# Fitting a nanobody to a helical patch of mixed chemistry

This site poses a problem of mixed chemistry. Valine, isoleucine and phenylalanine side chains lie among glutamines and charged residues, on helical segments and the loops beside them. A binder has to cover the greasy groups without stranding the polar ones away from water.

The target is a polymerase beta nucleotidyltransferase domain-containing protein from the unclassified Parcubacteria group, possibly just one domain of it. The binder is a nanobody. All structures and binding outcomes here are computed predictions, not laboratory measurements.

Target sequence: MIKDEYIQQIKKVVEQVLGKKKVKVFLFGSATRQERFHDCGLGLVGKVSKPDVRRLQSIFEESVLPYKVDVVDFNQVSAVFKQNVFKQPIIWIKR

Starting nanobody: QVQLVQSGGGLVQAGGSLRLSCAASVRTIHFLSMGWYRQAPGKQRELVADIALSGDTNYADSGKGRFTISRDNAKNTVYLQMNRLKPEDTAVYYCHATRLGRGFEEAWGQGTQVTVSS

Predicted complex (target, then binder):
């Protein structure tokens, strides 16, 4: 399960890039439920823009976080993918 | 290590204007927050204004309505336009920026004197 210090770092980045935009953000995938994991999903819903997605991805790629952060625009994923993600625990980053 | 290089400042009469600039030594780094602090003699350093990557701004009450912060993300540069300056705005102004490295890292500019004469 992802450590709180990394959650706070992700929260700060999200706040800085998205600000007051009407975009909700959450962590998903094995990072929210498993002690060991390789990737962390960062899901975006709402008025998501491609420049913001690319900015978030670039910042996380430059960071020294101990795992890969995959930024996912949930407006662009299949209904089945959404359903599978929301059947498992998520951690809200920005409401 | 990333350096923040400031320019602008100086002596101005009350009611005048100054524009402060601050640029990072490297342009490929993503800074999160950028902003300005000031420190008058005998006082603690205080926030003047900051600006997020999103462009969202935050101003201290002392400069609200008179000061405007802006940033150019491509140049990693932050600006402070100071209008209707008062003698109480006299201070050393410091550029400040944060980034995500091993944790949250911050950088400070060298400081620039702003002196507002009555």
């Amino acid at each position: 399960m992802i450590k709180d210090e990394y959650i706070q770092q992700i929260k700060k980045v999200v706040e800085q890039v998205l600000g007051k935009k009407k975009v909700k953000v959450f962590l998903f995938g094995s990072a929210t439920r498993q002690e060991r994991f390789h990737d962390c999903g960062l899901g975006l819903v709402g008025k998501v823009s491609k420049p913001d997605v690319r900015r978030l991805q670039s910042i996380f790629e430059e960071s020294v976080l101990p795992y890969k952060v995959d930024v996912v625009d949930f407006n662009q994923v299949s209904a089945v993918f959404k359903q599978n993600v929301f059947k498992q625990p998520i951690i809200w980053i920005k409401r | 290590q990333v350096q923040l290089v400031q320019s602008g400042g100086g002596l101005v009469q009350a009611g005048g204007s100054l524009r402060l600039s601050c640029a990072a030594s490297v342009r490929t780094i993503h800074f999160l927050s950028m902003g300005w602090y000031r420190q008058a003699p005998g006082k603690q350093r205080e926030l003047v204004a900051d600006i997020a990557l999103s462009g969202d701004t935050n101003y201290a009450d002392s400069g609200k309505g008179r000061f405007t912060i802006s940033r150019d993300n491509a140049k990693n540069t932050v600006y402070l336009q100071m209008n209707r300056l008062k003698p109480e705005d006299t201070a050393v102004y410091y550029c400040h920026a944060t980034r995500l490295g091993r944790g949250f890292e911050e950088a400070w500019g060298q400081g620039t004197q702003v002196t507002v004469s009555s």

Residues are numbered sequentially along each chain, not by an antibody scheme. At the outset, the binder's CDR1 and CDR2 loops meet at the target's Gln16, with CDR1 also reaching Ile59 and Glu62. CDR3 lies against the target's Gln9, Lys12, Ser63 and Val64. Each mutant carries one binder mutation and is compared with the running best, initially the starting design.

## CDR1 and CDR2 around the target's Gln16

S33T leaves predicted affinity about where it was. The binder's Ser33 hydrogen-bonds through its backbone to the target's Gln16, and threonine keeps this while adding a side-chain bond to the same residue. An extra hydrogen bond need not pay, since both partners must give up water to form it. Serine stays.

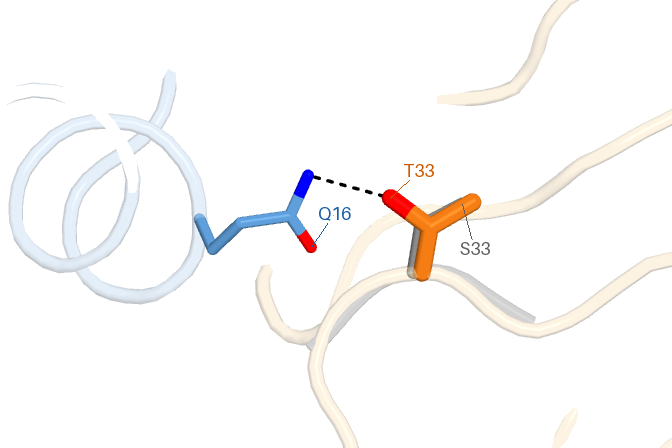
S33T beside the target's Gln16, with the old side chain gray, the new one orange and target residues blue. In every panel, a dashed line is a polar contact in that particular model; the description keeps to bonds found in a majority of the models.

L53F ranks about level with the running best. The binder's Leu53 packs against the target's Gln16 and Val17, whereas the phenyl ring lies against Val17 and Arg55. The backbone bond to Gln16 survives, so this looks like an even trade of packing surfaces, and leucine remains.

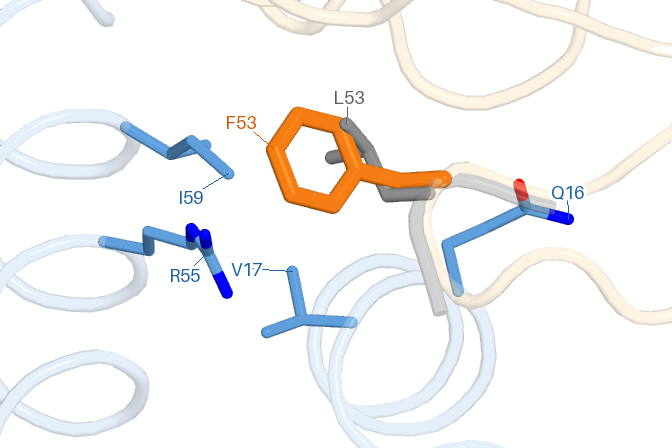
L53F with the target's Gln16, Val17, Arg55 and Ile59.

## Nonpolar side chains between the helices

F104I is expected to help. The binder's Phe104 rests on the target's Gln9 and Lys12, while the smaller isoleucine touches only Lys12. Elsewhere, the binder's Leu100 leaves Gln9 and gains the target's Ile59 and Phe60, and the binder's Leu32 also reaches Ile59. Removing the ring plausibly lets both leucines settle onto hydrophobic surface. This mutant becomes the running best.

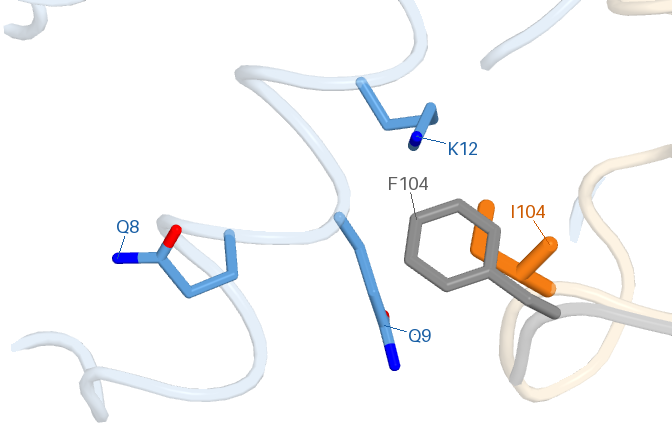
F104I with the target's Gln8, Gln9 and Lys12.

With L32Y, predicted affinity is far lower. The binder's Leu32 sits against the target's Val13, Gln16 and Ile59, touching both helical segments. The tyrosine mutant has no reliable docked structure, so its contacts cannot be read. A long ring with a polar tip may simply not fit this largely nonpolar spot.

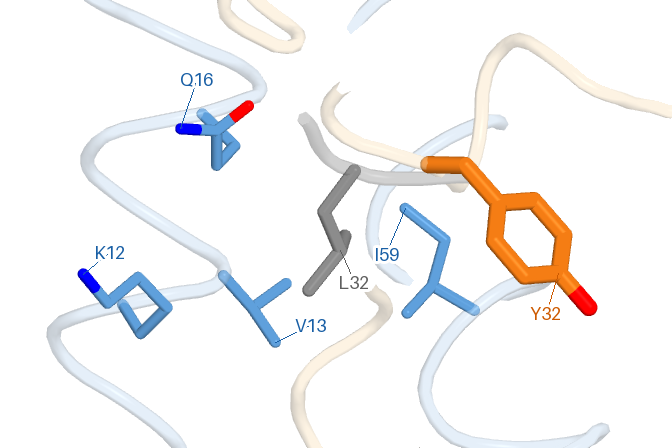
L32Y laid onto the earlier design's pose, with the target's Lys12, Val13, Gln16 and Ile59.

L100Y scores below the running best. The binder's Leu100 nestles among the target's Val13, Ile59, Phe60, Ser63 and Leu65. Tyrosine keeps these partners and adds packing and a hydrogen bond with Gln9, but the binder's Leu32 loses Val13. The ring seems to win its contacts at a neighbor's expense.

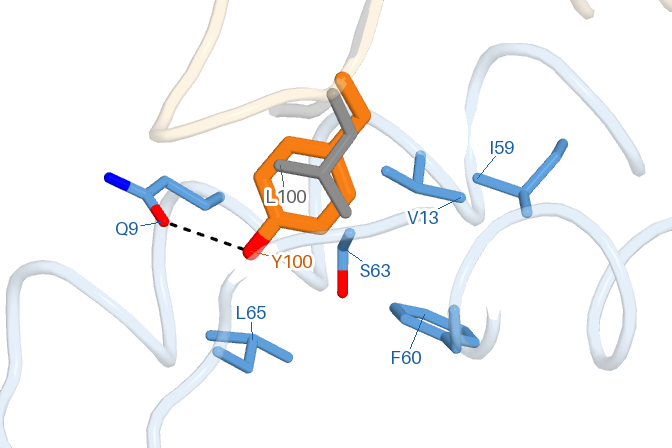
L100Y with the target's Gln9, Val13, Ile59, Phe60, Ser63 and Leu65.

## CDR3 along the target's Ser63 to Leu65 loop

R102V comes out behind in the prediction. Both arginine and valine pack against the target's Val64, but the binder's Gly101 loses its backbone-to-backbone hydrogen bond with that residue, and Leu32 loses the target's Ile59. New contacts from the binder's Leu53 to the target's Val17, and from Leu100 to Gln9, evidently do not compensate. Valine branches close to the backbone and may bend the loop unfavorably.

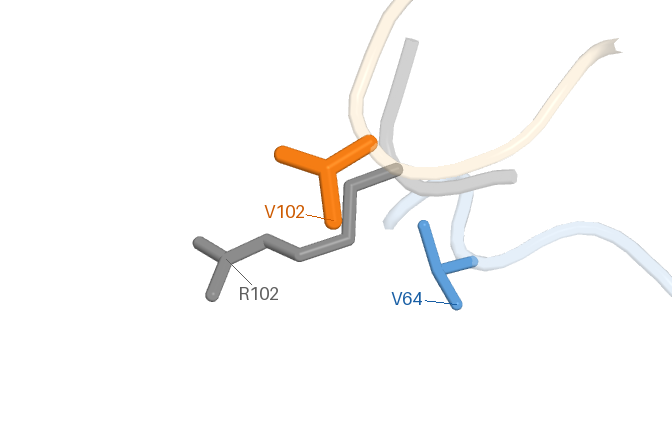
R102V beside the target's Val64.

L100W ranks far worse. Where the binder's leucine fits the pocket around the target's Val13, Ile59 and Phe60, tryptophan yields no trustworthy pose. Its double ring is probably too large for the space.

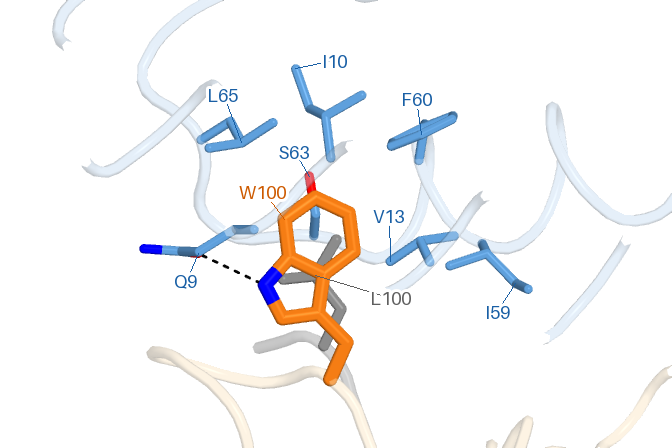
L100W with the target's Gln9, Ile10, Val13, Ile59, Phe60, Ser63 and Leu65.

L100S makes little difference to predicted affinity. Serine gives up leucine's packing but hydrogen-bonds to the target's Gln9 and Ser63, and the backbones of the binder's Gly101 and Gly103 now bond to Gln9 too. This polar network appears to offset the lost hydrophobic contact. With no clear gain, leucine is retained.

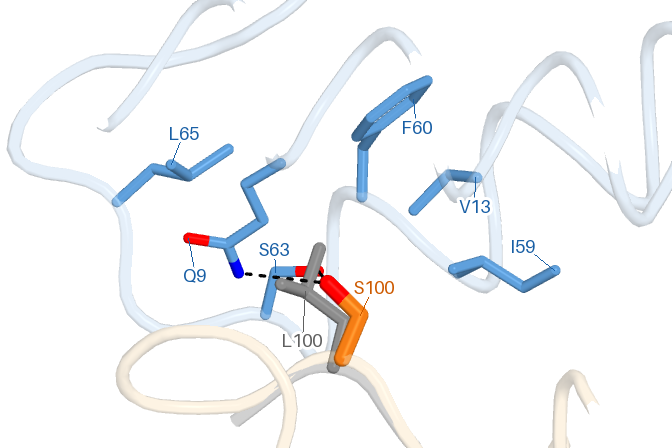
L100S with the target's Gln9, Val13, Ile59, Phe60, Ser63 and Leu65.

## The CDR2 edge and the CDR3 pocket

L53F, now made alongside Ile104, again scores about the same as the running best. Here the binder's Leu53 packs against the target's Gln16 and Arg55, and phenylalanine swaps Gln16 for Val17. The backbone bonds to Gln16 persist with either side chain, which may explain the indifference. Leucine stays.

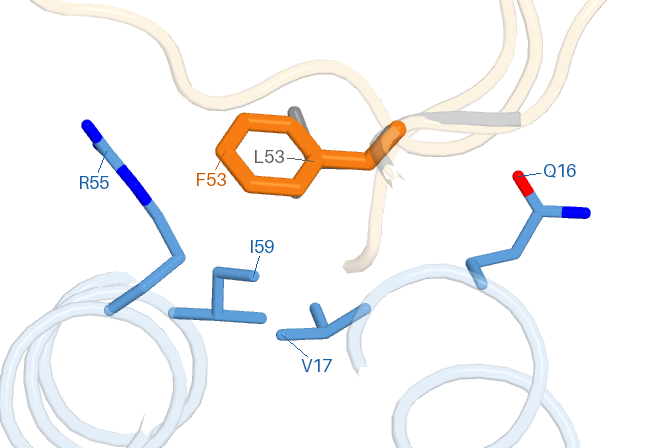
L53F in the Ile104 background, with the target's Gln16, Val17, Arg55 and Ile59.

L100F is expected to hurt. Phenylalanine keeps all of leucine's partners and adds the target's Gln9, but the binder's His30 loses its backbone bond to the target's Glu62, and Leu32 loses Ile59. As with tyrosine, a ring here seems to unseat CDR1, so tyrosine's hydroxyl is unlikely to have been the whole problem.

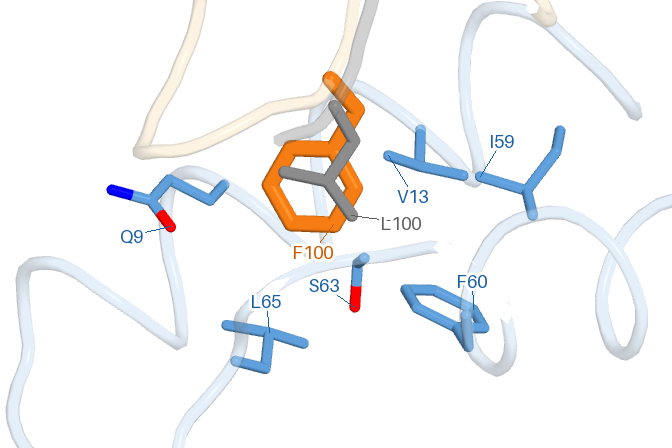
L100F with the target's Gln9, Val13, Ile59, Phe60, Ser63 and Leu65.

G101R comes out ahead in the prediction. Glycine and arginine make the same backbone-to-backbone hydrogen bond with the target's Val64, and no new contact accounts for the gain. Reduced loop flexibility or longer-range electrostatics could contribute. Arg101 joins Ile104 in the running best.

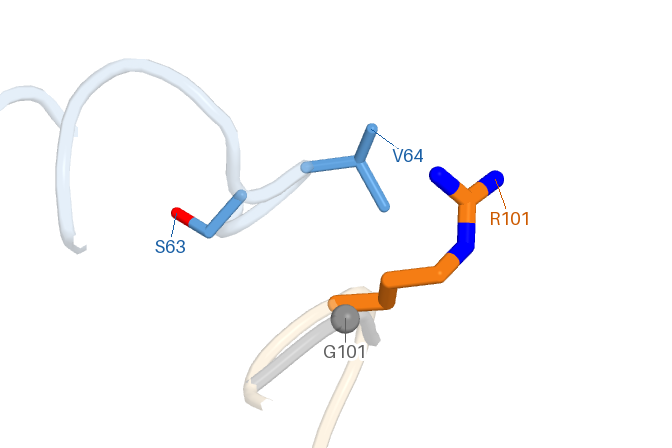
G101R beside the target's Ser63 and Val64.

Predicted affinity is lower for L100M. Methionine retains the target's Val13, Ile59 and Leu65 and picks up Gln9, but loses leucine's contacts with Phe60 and Ser63. Although similar in size, its flexible, unbranched chain apparently matches the pocket less well.

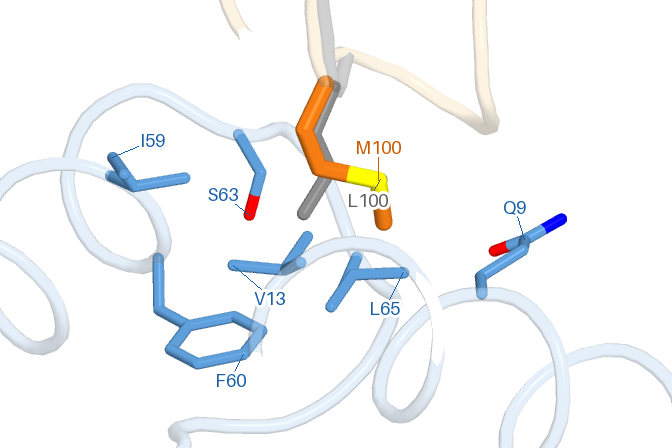
L100M with the target's Gln9, Val13, Ile59, Phe60, Ser63 and Leu65.

## The rim and the center of the site

S54H scores above the running best. The binder's Ser54 contributes a backbone-to-backbone hydrogen bond with the target's Gln16. Histidine preserves it and also packs against Gln16 and Gly19. Glycine has no side chain, so it probably leaves room for a flat, polar ring to lie close at the end of the helix. His54 is carried forward.

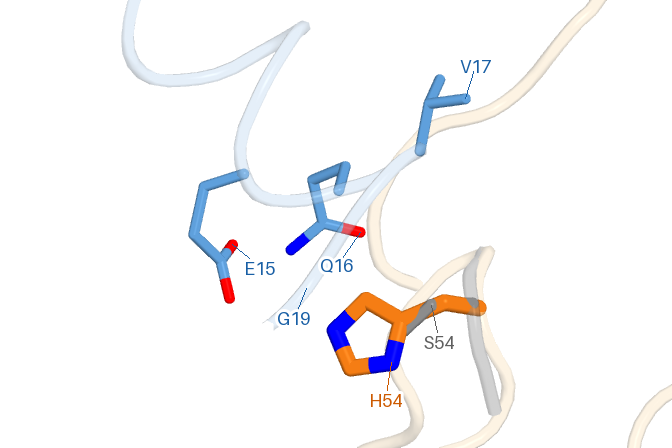
S54H with the target's Glu15, Gln16, Val17 and Gly19.

L100G falls far behind in the prediction. The side chain that filled the target's pocket is gone, and no dependable pose emerges. Small size alone cannot explain this, since serine was tolerated. Glycine offers neither leucine's packing nor serine's hydroxyl, and may also loosen the loop.

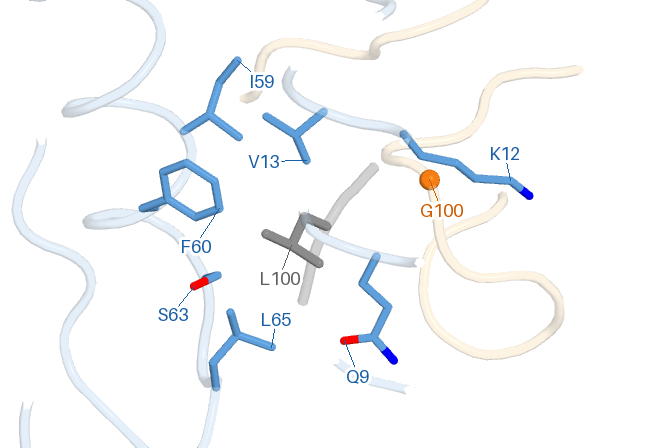
L100G laid onto the earlier design's pose, with the target's Gln9, Lys12, Val13, Ile59, Phe60, Ser63 and Leu65.

T28H has no clear effect on predicted binding. Threonine and histidine alike only graze the target's Glu62, so this CDR1 position probably lies too far out to matter much. The binder's His54 gains a hydrogen bond to the backbone of the target's Glu15, without evident benefit. Threonine is kept.

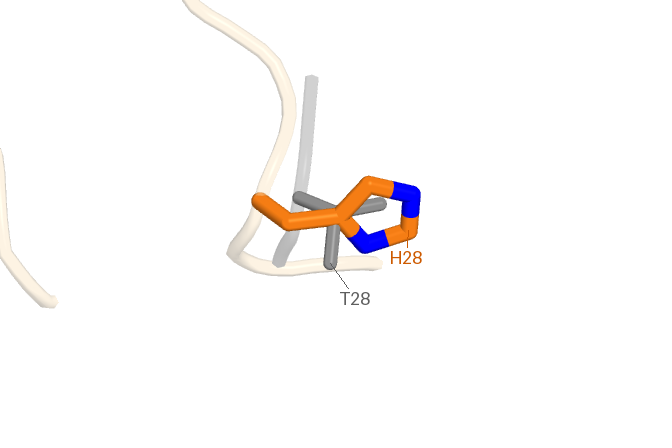
T28H, with no target residue close enough to be drawn.

S33R ranks far worse than the running best. Arginine packs against the target's Gln16, but the backbone bond made by Ser33 disappears, as does a backbone bond from the binder's Leu53 to that glutamine. The binder's His54 gains contact with the target's Val17, apparently small recompense. Threonine preserved the Gln16 network, so arginine's length or charge likely disrupts it.

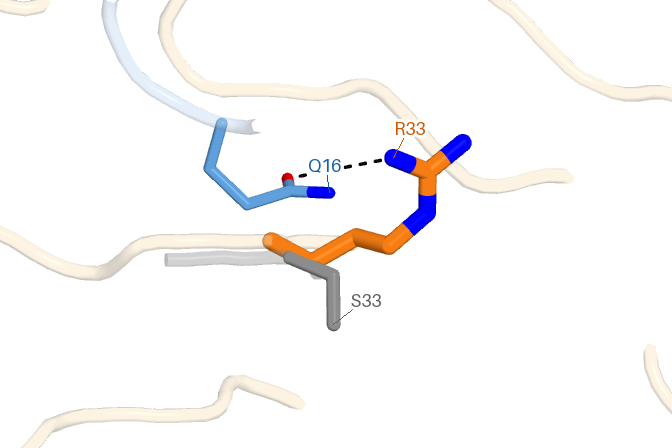
S33R beside the target's Gln16.

## Side chains flanking the binder's Leu100

I104Y is expected to hurt greatly. Tyrosine packs against the target's Lys12 just as isoleucine does, but the binder's Leu100 loses the target's Ile59 and returns to Gln9. This partly reverses the shift seen with F104I, suggesting that an aromatic ring at 104 keeps Leu100 from seating fully.

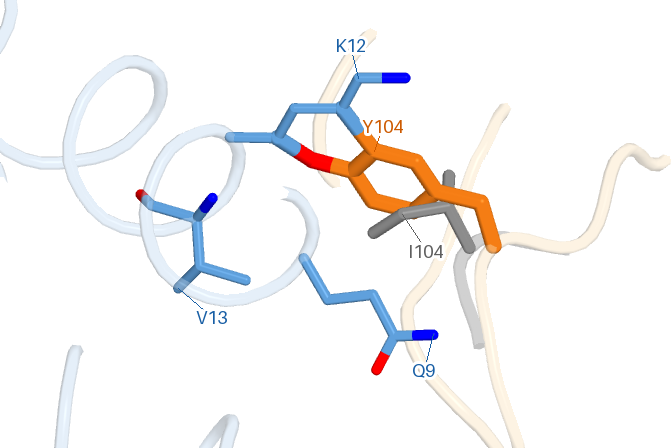
I104Y with the target's Gln9, Lys12 and Val13.

R101K scores below the running best. Lysine keeps both the positive charge and the backbone bond to the target's Val64, so the contacts offer no explanation. Charge alone seems insufficient to account for arginine's advantage, and Arg101 stays.

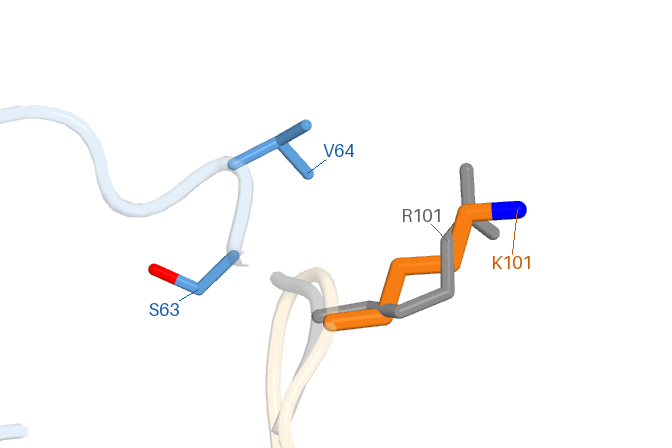
R101K beside the target's Ser63 and Val64.

For L32E, predicted affinity is far lower. The binder's leucine lies against the target's Val13, Gln16 and Ile59, while the glutamate mutant cannot be placed with confidence. Burying a carboxylate against valine and isoleucine would be costly. Together with tyrosine, this suggests that the position needs a compact, nonpolar side chain.

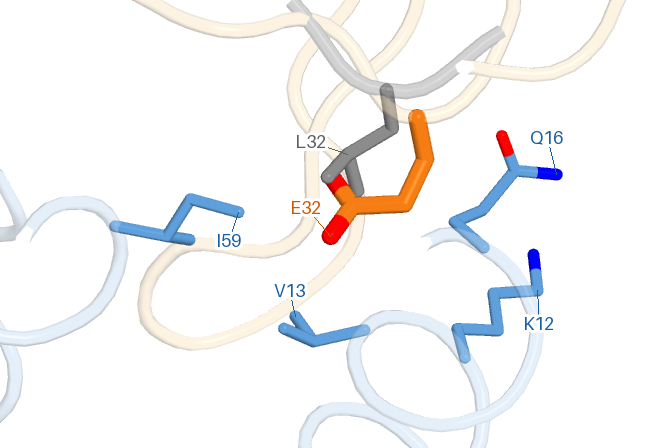
L32E laid onto the earlier design's pose, with the target's Lys12, Val13, Gln16 and Ile59.

## What the target asks of a binder

The best design overall combines F104I, G101R and S54H. It ranks far better than the start, and its interface is predicted with confidence.

Final nanobody: QVQLVQSGGGLVQAGGSLRLSCAASVRTIHFLSMGWYRQAPGKQRELVADIALHGDTNYADSGKGRFTISRDNAKNTVYLQMNRLKPEDTAVYYCHATRLRRGIEEAWGQGTQVTVSS

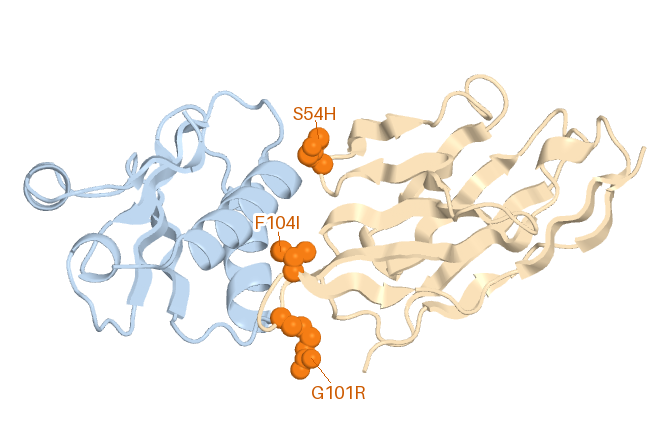
The final complex, with the target pale blue, the binder pale orange and the side chains that differ from the start as orange spheres.

The predictions favor a core of branched aliphatic side chains. The binder's Leu32 spans the target's Val13 and Ile59, and its Leu100 fills the pocket they form with Phe60, Ser63 and Leu65. Serine with its polar network is the only tested replacement at 100 that holds level. The binder's Ile104, against the target's Lys12, seems to let this core seat properly.

Around the core, the modelled interface relies on hydrogen bonds. The backbones of binder residues 33, 53 and 54 hold the target's Gln16, with serine or threonine acceptable at 33, leucine or phenylalanine at 53, and histidine preferred at 54. Arginine is favored at both 101 and 102, beside the target's Val64. The binder's His30 hydrogen-bonds to the target's Glu62 and its Arg99 forms a salt bridge there, though neither position was varied.

The predictions argue against aromatic rings at 32, 100 and 104, glutamate at 32, arginine at 33, glycine or methionine at 100, lysine at 101 and valine at 102. Above all, they favor side chains that fit their own spot while leaving their neighbors' packing and backbone bonds intact.